The target is a DUF5675 domain-containing protein. Its binding site combines a helix bearing both hydrophobic and charged side chains with neighbouring loops that display aromatic rings.

Target sequence: MELLARRLWPSQYATVGVLYLDGEMECFILEDVVREVKGAAVETWKIQDQTAIPEGRYRVVIDHSSHFGCDMPHVLDVPGFEGIRIHWGNKAADTDGCLLVGDIRQTDWVGDSRKAYLRLFPKLQEAIARNEEIWLTVRVPLPGE

Starting binder, a three-helix miniprotein of 77 residues: NEYEDYKKHFEEKSLEEIKRYFKYYRQAAAQFERLKKAGLGPDPGSDPNSPEYKLAEEIDKEFEEIMDKLYEEFILQ

Computed backbone of the complex, before any changes:
């Protein structure tokens, strides 16, 4: 299963984009501010709890979140970040580098977030039940997109 | 509409696949409700009396009704 978080609407306050599942639009996505400097160490540009994760391709598993007390999607091996999850929320202040899902968007905001999450999460669990790996690519649009 | 989109999705799946989807959906929904009652996790408008919170509750209820209808149609039939 290939998830793509395509960063489309960056601002000084947040980053809104589109989440694709196997090439089809699933929902909108919201992250913190993109501060990444390509080729620089994460600690040189990261502002704690206010920074979007680096661009990359990350494995996603479902494991226990002690913060939420339940199983949730977990984005693994993110350089300079710990505990990055895909979950519900509306704005950058609702997360510390996590990715928030929603069915509607506004400037620096996503809505219908519970619905979007409850639609997505079973699809991820089905993939794991089939022994299918889940990968998340996070990037800006490619040239010509 | 959302109901027709979900219906098409399930029409292409086996009964066993549909049962697994609903199992996971219900687990996630129950976990979300526990977190919400505990005041944990981000919600649209944290004030339960705000118009934003009430609208989100209506949207969540409408989605739950769609999922209940699909469960009746594909699992209980």
């Amino acid at each position: 299963m290939e998830l793509l978080a395509r960063r489309l609407w960056p601002s000084q306050y947040a980053t809104v984009g589109v989440l694709y599942l196997d090439g089809e639009m699933e929902c909108f996505i919201l992250e913190d501010v993109v501060r990444e400097v390509k080729g620089a160490a994460v600690e040189t540009w990261k502002i704690q709890d206010q920074t979007a994760i680096p661009e990359g391709r990350y494995r996603v598993v479902i494991d226990h979140s002690s913060h939420f007390g339940c199983d949730m999607p977990h984005v693994l091996d993110v350089p300079g970040f710990e505990g990055i999850r895909i979950h519900w929320g509306n704005k950058a202040a609702d997360t510390d580098g996590c990715l928030l899902v929603g069915d509607i968007r506004q400037t620096d905001w996503v809505g219908d977030s519970r619905k979007a999450y409850l639609r997505l999460f079973p699809k991820l669990q089905e993939a794991i039940a089939r022994n299918e790996e889940i990968w998340l690519t996070v990037r800006v649009p490619l040239p010509g997109e | 509409n959302e109901y027709e989109d979900y219906k098409k999705h399930f029409e292409e799946k086996s009964l066993e696949e549909i049962k697994r989807y609903f199992k996971y959906y219900r687990q996630a929904a129950a976990q979300f409700e526990r977190l919400k009652k505990a005041g944990l996790g981000p919600d649209p408008g944290s004030d339960p009396n705000s118009p934003e919170y009430k609208l989100a509750e209506e949207i969540d209820k409408e989605f739950e009704e769609i999922m209940d209808k699909l469960y009746e149609e594909f699992i209980l039939q």

On the target, the helical part of the site runs from R114 to R130, and the loops contribute F68 and W88. All structures and changes in binding described here are computed, and none has been checked by measurement. Each mutant is compared with the parent, the best design so far, and a replacement is carried forward only where stated.

## G41F

Is G41F expected to increase the binder's affinity for the target?

Result: No; a large decrease is expected. Binder G41 sits in a loop and only grazes target F68 and W88. With phenylalanine there, no reliable binding arrangement emerges. The loop may need glycine's small size or backbone freedom.

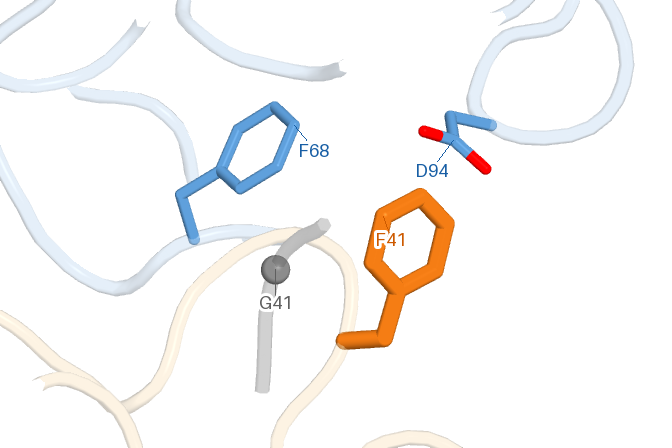
G41F near target F68 and D94, with the old side chain gray, the new one orange and target residues blue. The close-ups each come from a single predicted structure, whose polar contacts are dashed; the text goes by what most predictions agree on, which may be fewer bonds.

## F32M

Suppose F32M is present. Does this become a poorer binder?

Result: No, it is predicted to be a far better one. On binder helix 2, phenylalanine rests against target W88 and R114. Methionine keeps both contacts and adds Y117 and L118, while binder F63 also reaches L118. A flexible hydrophobic chain probably fits here better than a rigid ring. F32M is carried forward.

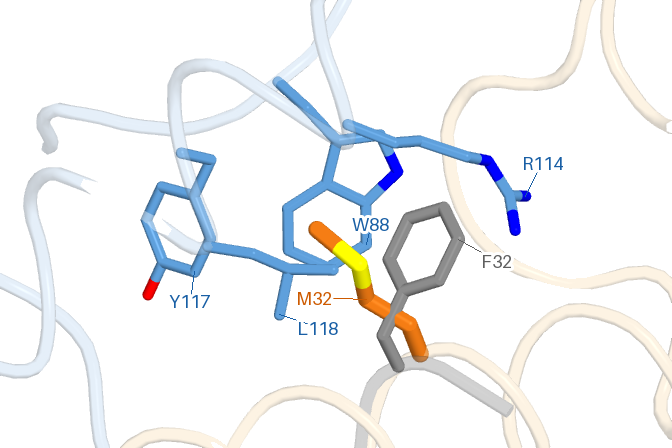
F32M with target W88, R114, Y117 and L118.

## M32K

True or false: compared with the parent, M32K changes binding very little.

Result: False; predicted binding deteriorates sharply. Methionine nestles among target W88, R114, Y117 and L118, whereas the lysine mutant cannot be placed with confidence. Lysine is flexible too, but burying its positive charge beside R114 is probably costly.

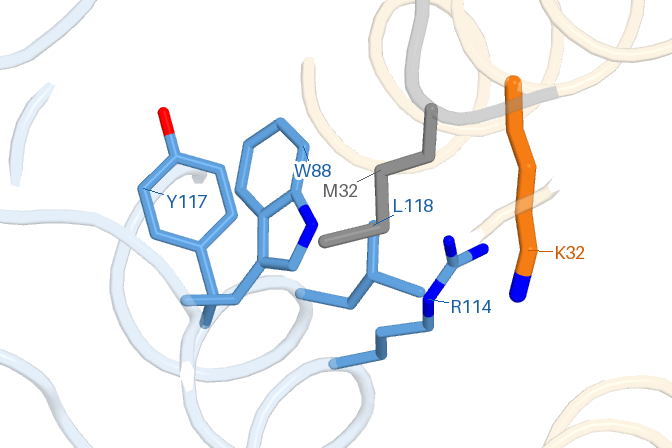
M32K laid onto the parent's pose, with target W88, R114, Y117 and L118.

## K36E

If K36E goes into the binder, is the complex more or less stable?

Result: Much less stable, by prediction. K36 on binder helix 2 lies near the similarly charged target R114, so glutamate looks attractive. Yet the mutant has no convincing bound model, and the contacts do not explain why.

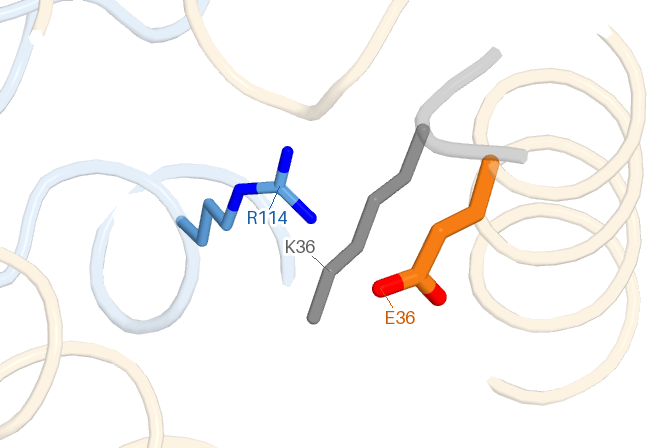
K36E laid onto the parent's pose, beside target R114.

## Y24H

Before I order Y24H, does it hurt binding?

Result: No, it is predicted to be essentially neutral. Tyrosine on binder helix 2 lies against target P122, Q125 and E126. Histidine keeps the first two and trades E126 for F121, suggesting that a smaller ring can serve. The parent keeps Y24.

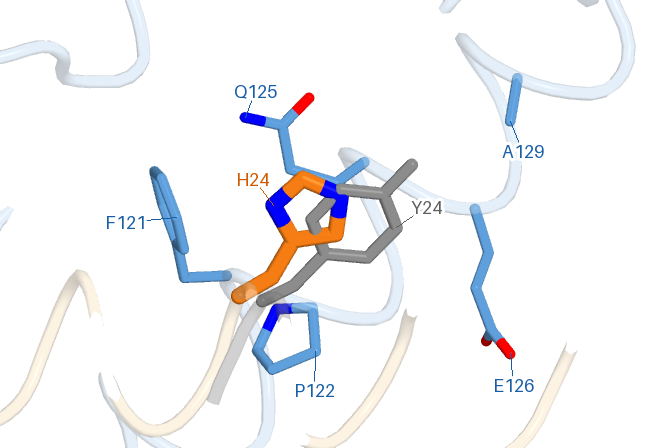
Y24H with target F121, P122, Q125 and E126.

## A28W

Could you advise whether A28W weakens or strengthens the binder's grip?

Result: It greatly weakens the modelled grip. A28 on binder helix 2 sits against target F121, and with tryptophan no dependable fit is found. There is probably too little room for so large a ring.

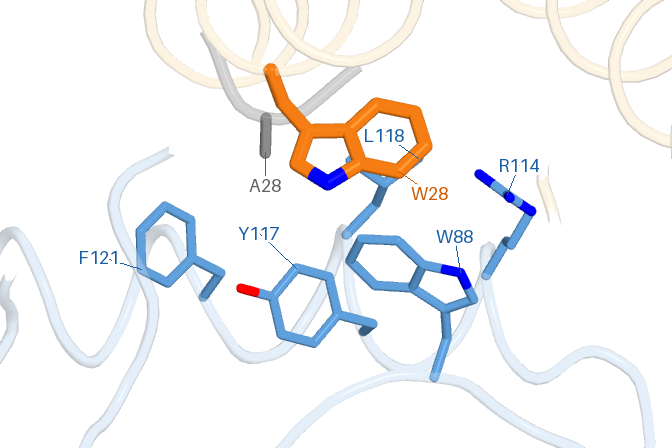
A28W with target W88, Y117, L118 and F121.

## D5R

Is D5R expected to raise affinity for the target?

Result: Yes, an increase is expected. Aspartate on binder helix 1 has no lasting target contact, whereas arginine lies along target R119 despite their like charges. Binder E2 gains a salt bridge to R119, and binder H9 meets target K123 and hydrogen-bonds to E126. These gains plausibly outweigh the repulsion. D5R is carried forward.

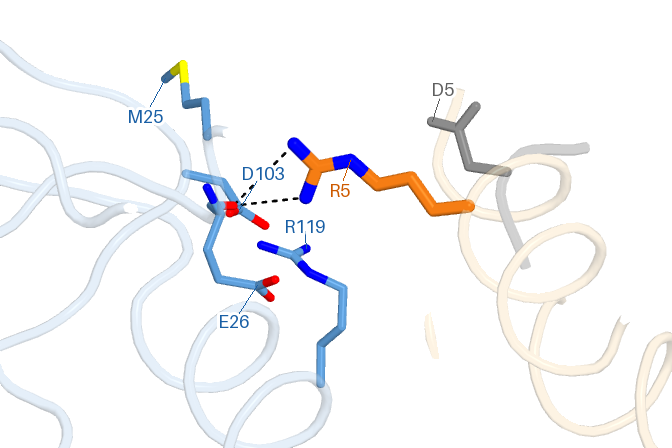
D5R with target M25, E26, D103 and R119.

## A29K

Suppose the binder carries A29K. Does it bind more poorly?

Result: No, it is predicted to be about as good as before. Alanine on binder helix 2 contacts target L118, which lysine only brushes, so this contact seems to matter little. The parent keeps A29.

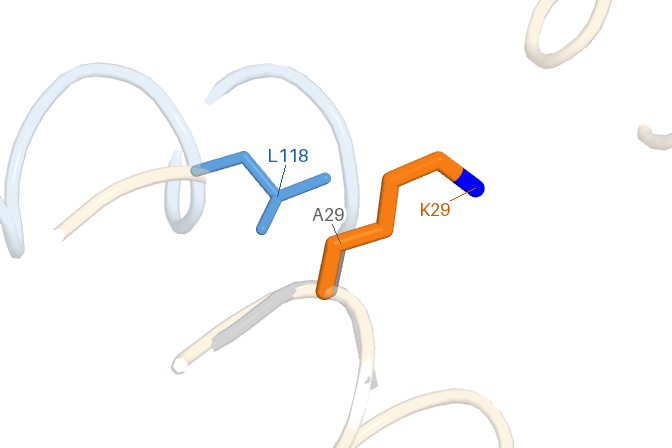
A29K beside target L118.

## Y21I

True or false: Y21I makes little difference to binding.

Result: False; computed binding deteriorates. Tyrosine on binder helix 2 touches target P122 and E126 and hydrogen-bonds to the R119 backbone. Isoleucine retains only E126, and binder H9 loses its contacts with target K123 and E126. Tyrosine's reach and hydroxyl probably both help.

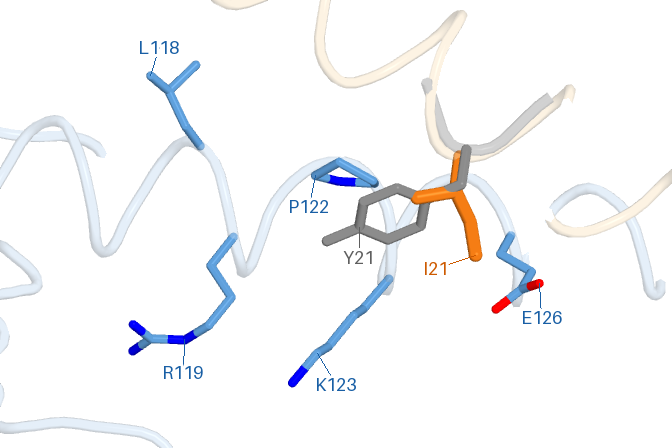
Y21I with target R119, P122, K123 and E126.

## P42V

With P42V in the binder, is the complex more or less stable?

Result: About equally stable in the prediction. The binder's loop proline rests on target F68, H87 and W88. Valine meets W88, G89 and D94 and makes a backbone hydrogen bond to W88, apparently an even exchange. The parent keeps P42.

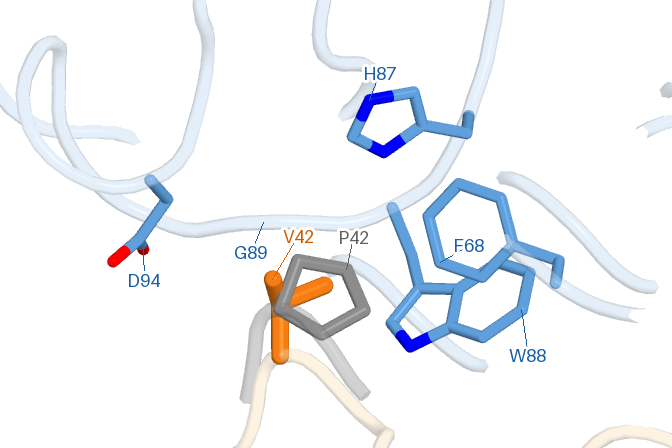
P42V with target F68, H87, W88, G89 and D94.

## L35Y

Before L35Y goes on the order sheet, does it hurt binding?

Result: Yes, predicted binding suffers badly. Both side chains reach target F68 and W88 from binder helix 2. Elsewhere, some contacts form, but binder helix 1 loses interactions with target R119 and K123. The larger ring may disturb how the whole binder sits.

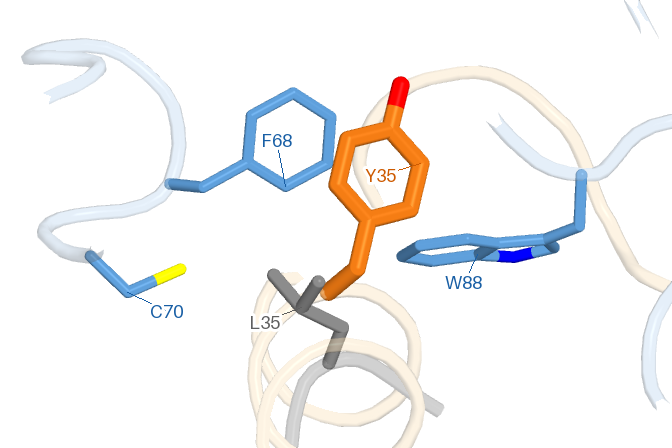
L35Y with target F68, C70 and W88.

## R34P

Could you tell me whether R34P weakens or strengthens the hold on the target?

Result: It is predicted to weaken it greatly. Binder R34 hydrogen-bonds to the backbone of target F68 and G69. Proline makes no persistent contact, and the binder shifts, losing helix 1 contacts while gaining some along helix 2. Besides removing the hydrogen bonds, proline probably distorts helix 2, where it sits.

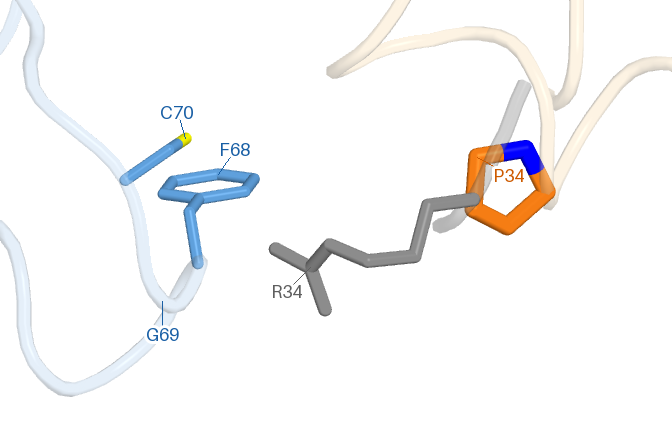
R34P with target F68, G69 and C70.

## Y25F

Is Y25F expected to increase affinity?

Result: No; a large decrease is expected. Either ring on binder helix 2 touches target L118, but the mutant loses the contacts of binder H9 with target K123 and E126, and of binder A29 with L118. The hydroxyl appears important, though its direct contacts do not show why.

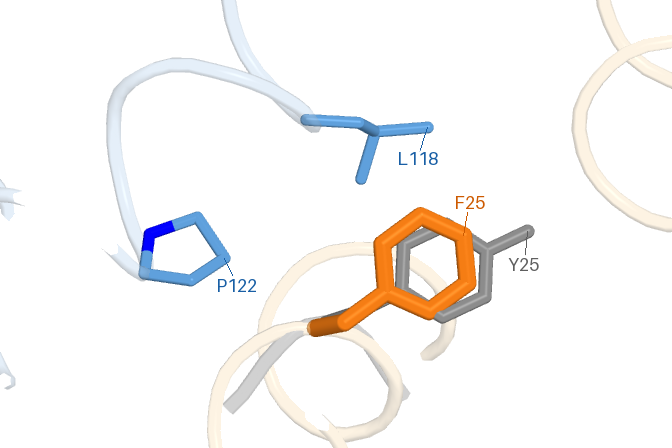
Y25F with target L118 and P122.

## R5E

Suppose R5E is introduced. Is the binder poorer for it?

Result: Yes, it is predicted to be poorer. Arginine's contact with target R119 disappears, glutamate finds no stable partner, and binder H9 leaves target K123. Like the original aspartate, glutamate may be ill suited to the nearby acidic target residues E26 and D103.

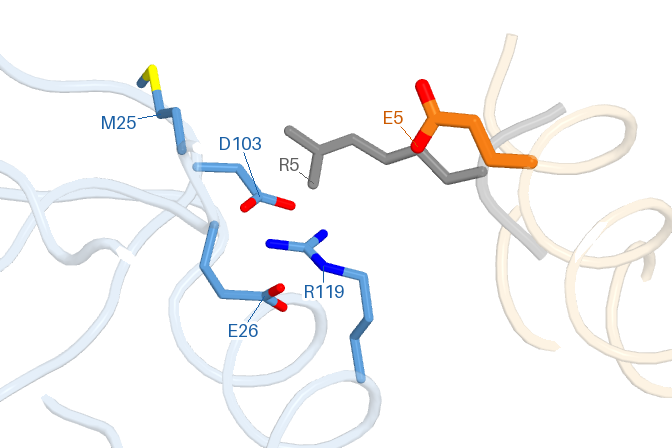
R5E with target M25, E26, D103 and R119.

## Y6L

True or false: Y6L leaves binding much as it is in the parent.

Result: False; predicted binding improves. On binder helix 1, leucine lies against target R119 just as tyrosine does. Farther away, binder P42 trades target H87 for G89 and D94. Leucine may favor the helix or let it settle better, but the contacts offer no clear cause. Y6L is carried forward.

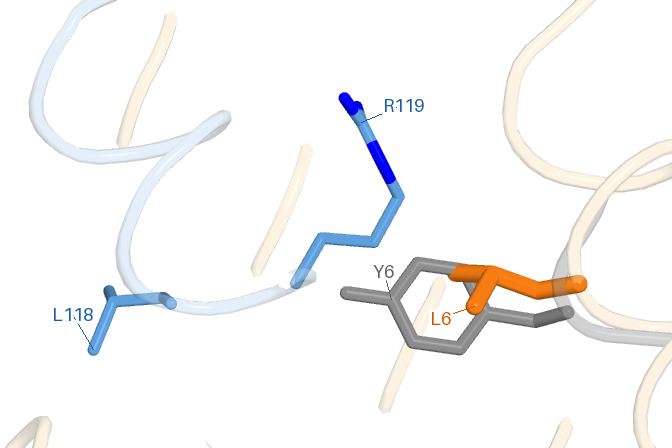
Y6L with target L118 and R119.

## D43P

If D43P enters the binder, does the complex gain or lose stability?

Result: Its computed stability is about the same. The binder's loop aspartate forms a salt bridge with target R114, while proline only skims N90, D94 and R114. The bridge may be dispensable, or a stiffer loop may compensate. The parent keeps D43.

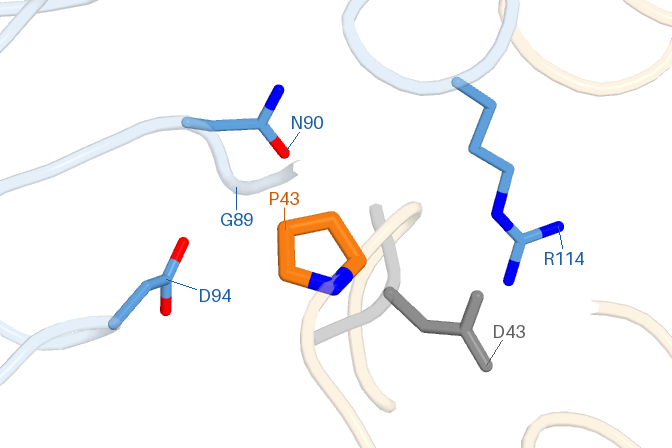
D43P with target G89, N90, D94 and R114.

## Y24L

Before I order Y24L, does it harm binding?

Result: Yes, binding is predicted to suffer severely. Binder Y24 covers target P122 and Q125, and the leucine mutant yields no trustworthy bound structure. Since histidine is tolerated, this surface seems to prefer a flat ring with a polar group to a branched hydrocarbon.

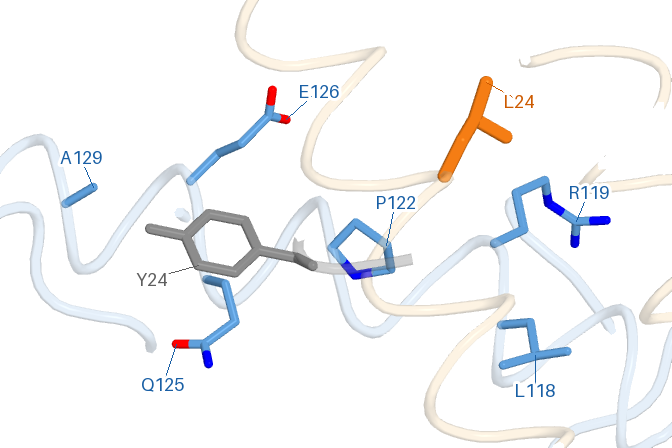
Y24L laid onto the parent's pose, with target P122, Q125 and E126.

## The overall best design

The best design combines F32M, D5R and Y6L and is predicted to bind far better than the start. In its confidently modelled interface, binder R5 also forms a salt bridge with target D103 and a hydrogen bond to the backbone of target E26.

Final sequence: NEYERLKKHFEEKSLEEIKRYFKYYRQAAAQMERLKKAGLGPDPGSDPNSPEYKLAEEIDKEFEEIMDKLYEEFILQ

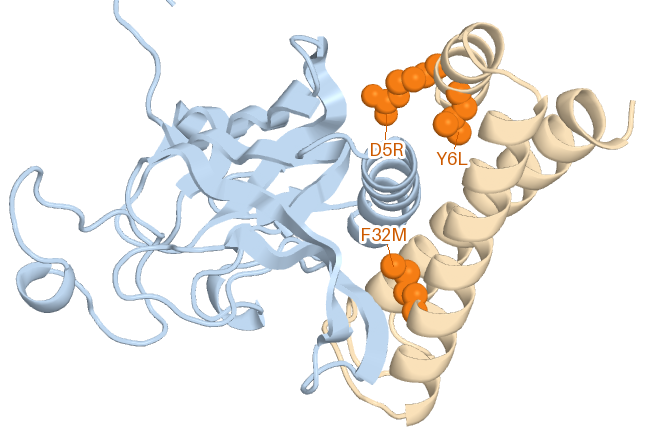
The final complex, with the target pale blue, the binder pale orange and the side chains from D5R, Y6L and F32M as orange spheres.

## What does this target want from a binder?

The predictions favor an interface carried by binder helix 2. It needs a flexible hydrophobic residue at 32 against target W88, R114, Y117 and L118, a small one at 28 against F121, and leucine rather than tyrosine at 35 against F68 and W88. Tyrosines at binder positions 21 and 25 and a polar ring at 24 line the target helix, while arginine at 34 reaches the backbone of target F68 and G69.

On binder helix 1, the predictions favor arginine over an acidic residue at 5 and leucine over tyrosine at 6, both beside target R119. Binder positions 29, 42 and 43 tolerate the replacements tried.

The changes to avoid in the binder are added bulk at 28, 35 or 41, lysine at 32, proline at 34, glutamate at 36, branched aliphatic side chains at 21 or 24, and loss of the hydroxyl at 25.